Shaping an antibody against the ribosomal silencing factor RsfS

A tryptophan on a beta strand marks this site on the bacterial ribosomal silencing factor RsfS. Around it lie aromatic and aliphatic side chains, mixed with several acidic ones.

The target sequence is: MTNSPAVPESIKIVIDTLKDKKVENLVVLDVTGLVPYTDYFIIGSGNSSTHVQTLADSVAKLIKIPNVGGVRIESDQSANWILIDGGDFVLHMFQPKARKFYNLEDLWEDAKTVEV

The binder is an antibody Fv, and its starting sequences are: VH: EVQLVESGGGLVQPGGSLRLSCAASGFKFFHFYMNWVRQAPGKGLEWVGEIQGEFNDYTTHYAESVKGRFTISRDDSKNSLYLQMNSLKTEDTAVYYCARRAYPLLALALFNNKDYPWGQGTTVTVSS VL: DIVMTQTPLSLSVTPGQPASISCKSSQSLLDILGFNALNWVLQKPGQSPQRLIYEATNRASGVPDRFSGSGSGTDFTLKISRVEAEDVGVYYCMQDYSLLTFGQGTKLEIK

Predicted complex (target, then binder):
């Protein structure tokens, strides 16, 4: 029995994996109807470039992105920001300074925040 | 709607100086890299230079033809981009446009909206 | 700098006939997400440039479906299935993978 989460099971698995990997300040936004390419933004922080990379890699394994042939991952050189296009969601994993600078939550203030 | 409006063009003699401005609206200006592009009469489009954002310490890059003579700056509080042109030459005569550039991470985060209009440009004429 | 090379540089087309423009880049424009940072831009006489195609294949808003883009990596093509009088102007390919660079332009005329 679910605790009535607003998200599909596939999204819940991603959230749980990130929590297991000690993601910081996890936010899930329901962007259904706000953009045509996805339903959820999953936004979180890692405390270092290595932690951000580990968080992103854990999610990439869940969605079985083929090696470089079907890559849906974009990152800057220092892993300040990693983006994964998971189809039903887009993961945004940041180091703290980059998260504050881009402030995606403010850009998408019309999106409904999902209890996680 | 995204708008970019160039201004400050005019007639100037060789060796003179001129400052161009670009007023931006309709988007989060401080997130974007900003560029100057020019078109000499009867010629193609030519990139002049780029300034990055605050997160990138406003790093600048210039075409070889303008290095040392042109300086790009921006004021994010005024949504404005500037081009200071010094030691002007007749070959700098052109219509000057400003353009934004979003690299892939930002474009995807912002709904990957790369469909935006160009401004009308501002004309610089360098002649004696 | 990434060098962009267009062919042909000039094209004269009978109305209703197809047109094709080639663009080659000195290095791959394919990013890590599998998108190509290649744009097609049209400058109509007396007007500022306007974007026709972004990401190599996507038509910009309001662009007729007779315009299509194709290609990946270093080789790209713009096709107009049936040229109309309003299509006259100069067509540029432009990369935005690393800075901005432009092809030489292809002038399209109606004969």

Every structure and effect described here is computed by a structure prediction model, with nothing measured in a lab. Numbering runs sequentially along each chain and follows no antibody scheme. Binder residues are marked heavy-chain or light-chain, and other numbered residues belong to the target.

What does heavy-chain F55R do to the starting design, where this CDR-H2 phenylalanine rests against the target's Asn80, Lys97, Ala98 and Phe101? The variant underperforms in silico, so the start remains the running best. It cannot be placed reliably on the target. Arginine probably suits the nonpolar surface of Ala98 and Phe101 poorly, and it may bring positive charge too near Lys97.

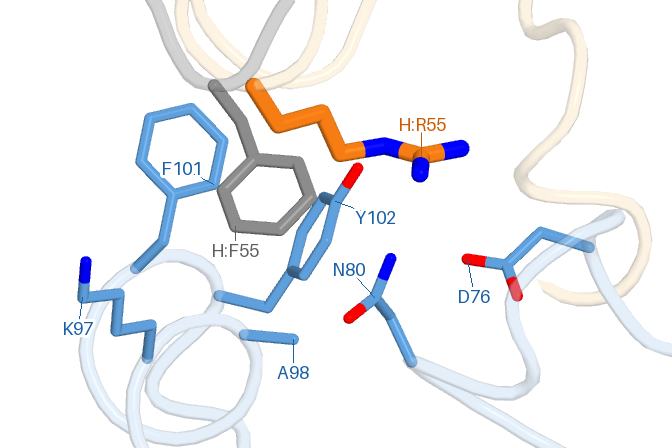
Heavy-chain F55R is overlaid on the earlier pose near Asn80, Lys97, Ala98 and Phe101, with the old side chain gray, the new one orange and target residues blue. Throughout, dashed lines are the polar contacts of just the one model drawn; the text counts only contacts that most of the models share.

How does light-chain D31R fare, replacing a CDR-L1 aspartate that has no lasting contact with the target? It is predicted to boost binding greatly and becomes the running best. The arginine forms a salt bridge with Glu74. Nearby, light-chain Leu30 and Ile32 settle against Val71, and the isoleucine gains a backbone hydrogen bond to Glu74, while heavy-chain Leu108 eases away from Leu83. The benefit may come from the new charge pair, from removing an acid near Glu74, or from both.

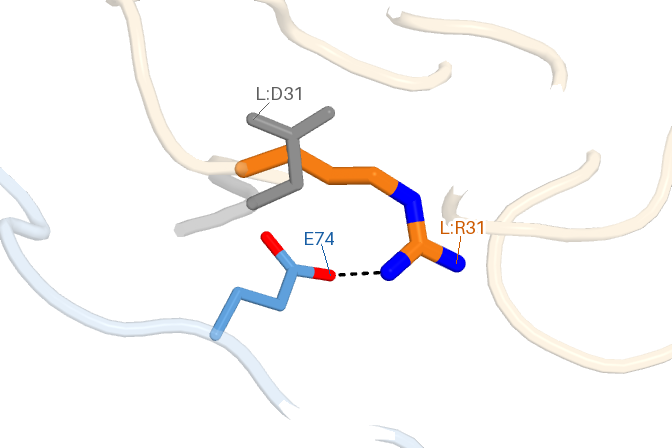
Light-chain D31R is shown beside Glu74, with the old binder overlaid on the new pose.

What happens when heavy-chain H31T is paired with light-chain R31I? The CDR-H1 histidine lies against Phe101 and hydrogen-bonds to its backbone, and the arginine holds the salt bridge to Glu74. The pair is predicted to be neutral and is not kept. Threonine meets Tyr102, isoleucine only grazes Val71 and Glu74, and heavy-chain Leu108 returns to Leu83. This hints that shedding the aspartate matters more than the salt bridge, although the two mutations could be offsetting each other.

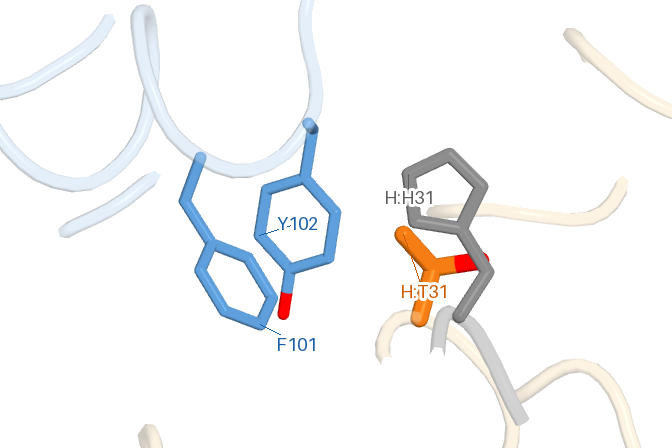
Heavy-chain H31T is shown with Phe101 and Tyr102.

Light-chain Leu30 sits against Val71, so what follows from L30F? The variant performs about as well as the running best in silico, and leucine stays. The ring touches Gly70 instead, apparently trading one small contact for another.

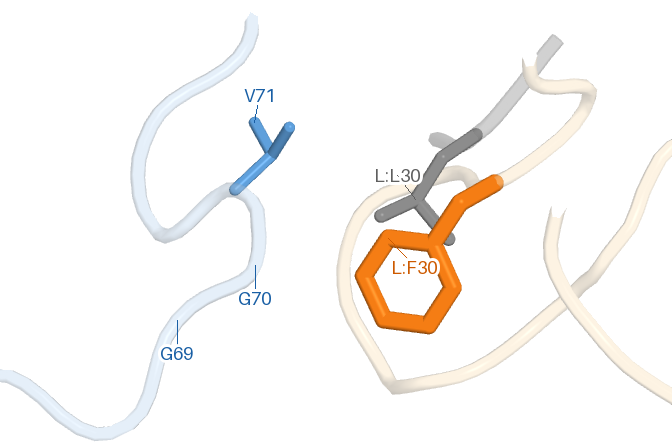
Light-chain L30F is shown with Gly69, Gly70 and Val71.

What about heavy-chain H31W, which replaces the histidine bonded to the backbone of Phe101? It is expected neither to help nor to hurt, and the histidine is retained. Tryptophan lies against Tyr102 and Leu107, and heavy-chain Leu108 again reaches Leu83. The new nonpolar contacts may roughly repay what is lost at Phe101.

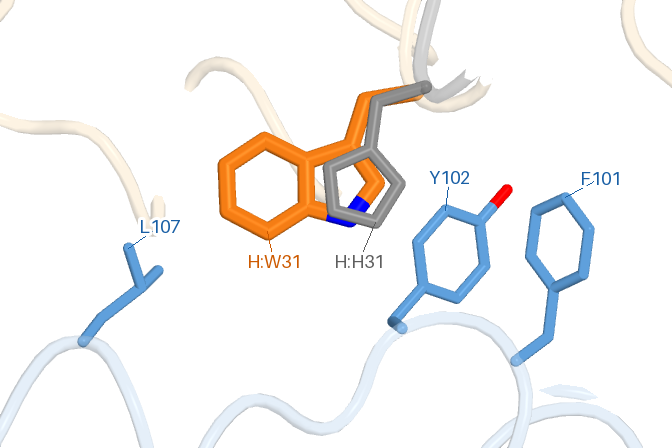
Heavy-chain H31W is shown with Phe101, Tyr102 and Leu107.

How does the design respond to heavy-chain L106I together with light-chain F35P? The CDR-H3 leucine contacts Trp81 and Tyr102, and the CDR-L1 phenylalanine contacts Tyr37. This round is predicted to be strongly deleterious, and both mutations are dropped. No dependable pose emerges. Isoleucine branches closer to the backbone and may fit the aromatic rings poorly, while proline removes an aromatic contact and could distort CDR-L1. Either or both could be responsible.

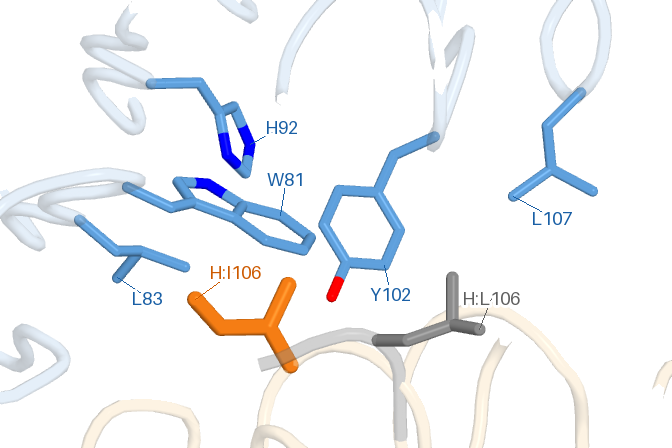
Heavy-chain L106I is shown with Trp81, Leu83, His92, Tyr102 and Leu107.

What comes of combining heavy-chain L108W and F111I in CDR-H3? The leucine only brushes Tyr37, Glu74 and Leu83, while the phenylalanine leans on Pro36 and Tyr37. Predicted binding is about the same, so the running best stands. Tryptophan reaches across Tyr37, Phe41, Leu83, His92, Leu104 and the target's own Trp108, but isoleucine finds no stable partner. A gain at one position may cancel a loss at the other, or the added contacts may simply be worth little.

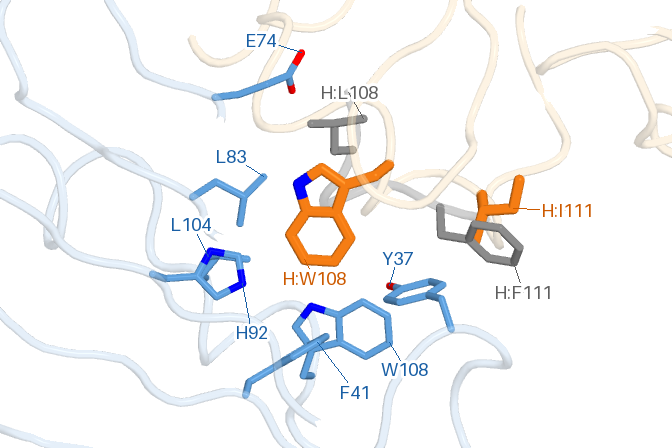
Heavy-chain L108W and F111I are shown with target residues including Tyr37, Phe41, Leu83, His92 and Trp108.

And if that same loosely held leucine is changed alone, by heavy-chain L108P? This variant outperforms the running best in silico and takes its place. The proline's backbone hydrogen-bonds to Tyr37, as the leucine's does in the starting design. Heavy-chain Glu54 also comes against Phe101, while heavy-chain Leu110 leaves Leu107. Because proline restricts the backbone, it plausibly holds CDR-H3 in a shape that suits this bond.

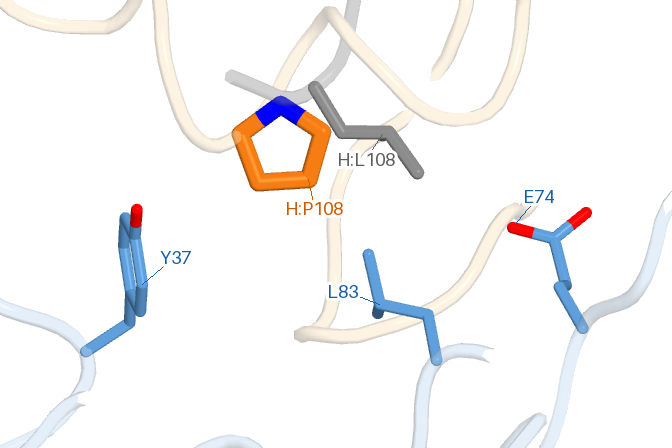
Heavy-chain L108P is shown with Tyr37, Glu74 and Leu83.

What is the effect of heavy-chain G53N with heavy-chain F111P? The CDR-H2 glycine makes no consistent contact, and the phenylalanine now covers Val35, Pro36 and Tyr37. The result is expected to be a stronger binder, and both mutations are carried forward. Asparagine rests on Phe101 and hydrogen-bonds to Tyr102, while proline meets the target's Leu107 and Trp108. Elsewhere, heavy-chain His31 gains Leu107, heavy-chain Pro108 gains Leu83 and heavy-chain Ala109 gains Trp81. The loops seem to fit more closely around the helical part of the site, though neither mutation can be credited alone.

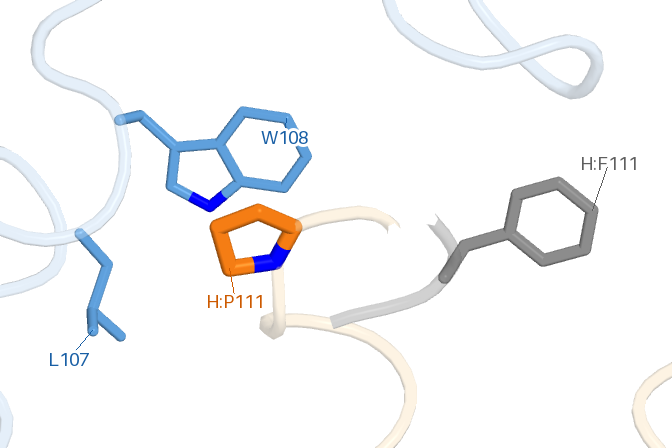
Heavy-chain F111P is shown with the target's Leu107 and Trp108, with the old binder overlaid on the new pose.

Heavy-chain Ala109 touches Trp81 and Leu104 and makes a backbone hydrogen bond to the target's Trp108, so how does A109S fare? It is predicted to be neutral, and alanine stays. Serine keeps the bond and the Trp81 contact but loses Leu104, and heavy-chain Pro108 slips off Leu83. Small size and backbone position may count for more here than side-chain polarity.

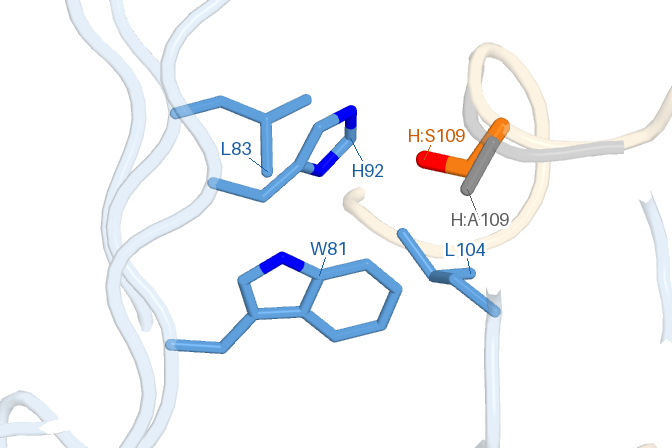
Heavy-chain A109S is shown with Trp81, Leu83, His92 and Leu104.

What do heavy-chain E54D and light-chain L33M do together? The glutamate now only skims Phe101, and the leucine nestles against Tyr37, Asp85 and Val90. Little change in binding is expected, and neither is adopted. Each new residue repeats the contacts of the old one, probably because its chemistry is so similar.

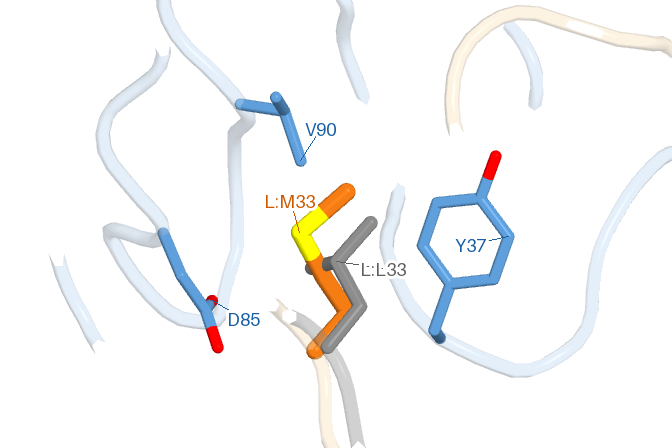
Light-chain L33M is shown with Tyr37, Asp85 and Val90.

How does heavy-chain Y103L turn out, given that this CDR-H3 tyrosine lies against Trp81? It roughly matches the running best in silico and is set aside. Leucine contacts Tyr102 instead, which suggests that either aromatic neighbour can serve as a partner.

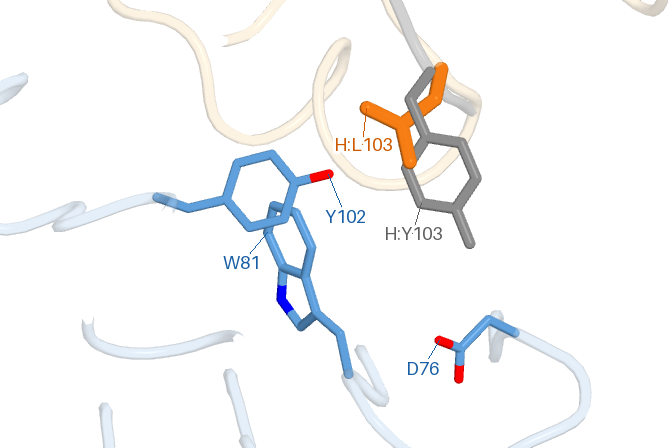
Heavy-chain Y103L is shown with Asp76, Trp81 and Tyr102.

What happens with light-chain I32T? The isoleucine spans Val71 through Glu74 and Leu83 through Asp85, with a backbone hydrogen bond to Glu74. The mutation is predicted to be neutral, so isoleucine remains. Threonine loses that bond along with Ile84 and Asp85, while heavy-chain Leu105 leaves Leu83 and heavy-chain Leu106 leaves Trp81. In possible compensation, heavy-chain Tyr103 hydrogen-bonds to Tyr102 and heavy-chain Pro104 meets Glu74.

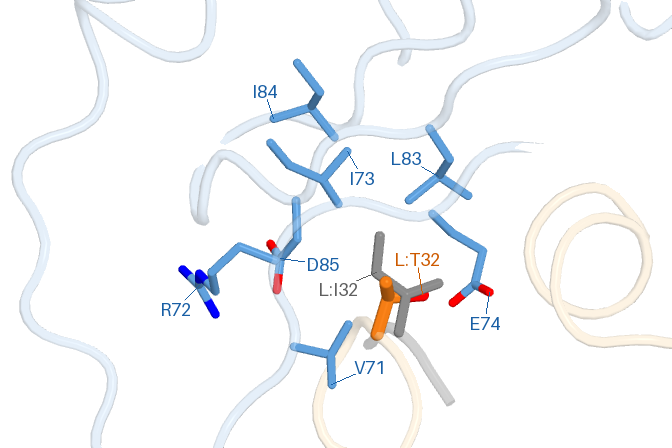
Light-chain I32T is shown with Val71 through Glu74 and Leu83 through Asp85.

What about heavy-chain L106Y with heavy-chain P111I? The leucine contacts Trp81 and Tyr102, and the proline contacts the target's Leu107 and Trp108. This round is expected to leave binding much as it is, and the running best is unchanged. Tyrosine keeps the leucine's partners and adds Leu107, whereas isoleucine makes only glancing contact. Heavy-chain Pro108 also loses Leu83, and heavy-chain Ala109 loses Trp81. The larger ring may make up for a looser fit along the rest of the loop.

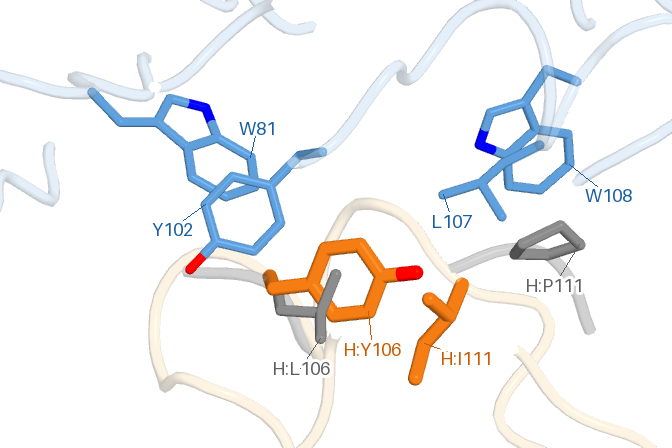
Heavy-chain L106Y and P111I are shown with the target's Trp81, Tyr102, Leu107 and Trp108.

The best design overall carries light-chain D31R and heavy-chain G53N, L108P and F111P. It far outperforms the start in silico, and its interface is predicted with confidence.

Its sequences are: VH: EVQLVESGGGLVQPGGSLRLSCAASGFKFFHFYMNWVRQAPGKGLEWVGEIQNEFNDYTTHYAESVKGRFTISRDDSKNSLYLQMNSLKTEDTAVYYCARRAYPLLAPALPNNKDYPWGQGTTVTVSS VL: DIVMTQTPLSLSVTPGQPASISCKSSQSLLRILGFNALNWVLQKPGQSPQRLIYEATNRASGVPDRFSGSGSGTDFTLKISRVEAEDVGVYYCMQDYSLLTFGQGTKLEIK

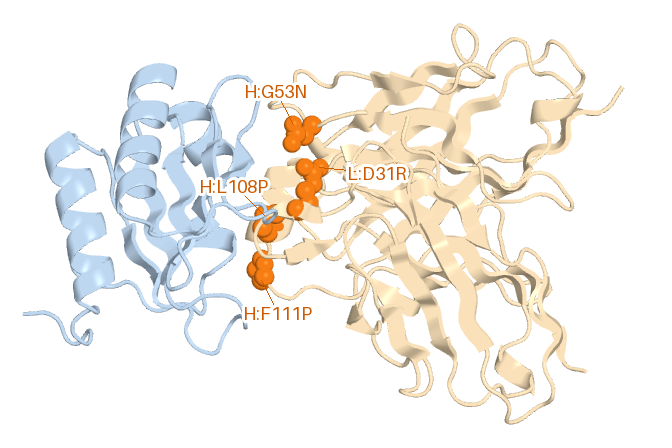
The whole final complex is shown with the target pale blue, the binder pale orange and the side chains that differ from the start as orange spheres.

The predictions favor a binder that covers the target's Trp81, Leu83, Phe101 and Tyr102 with mostly nonpolar side chains. Heavy-chain Phe55, Leu105 and Leu106 supply much of this cover, and heavy-chain His31 and Asn53 add hydrogen bonds. In CDR-H3, the favored arrangement has proline at heavy-chain position 108 and a small residue at 109, whose backbones bond to the target's Tyr37 and Trp108. Heavy-chain Asn53 and Pro111 are supported as a pair.

Near Glu74, the predictions favor arginine over aspartate at light-chain position 31, though isoleucine may also serve. Nonpolar light-chain residues at 32, 33 and 35 cover the adjoining strands and Tyr37, with threonine tolerated at 32. The predictions argue against an acid facing Glu74, arginine at heavy-chain position 55, and heavy-chain L106I combined with light-chain F35P. They give little reason to add bulk simply to touch more of the target.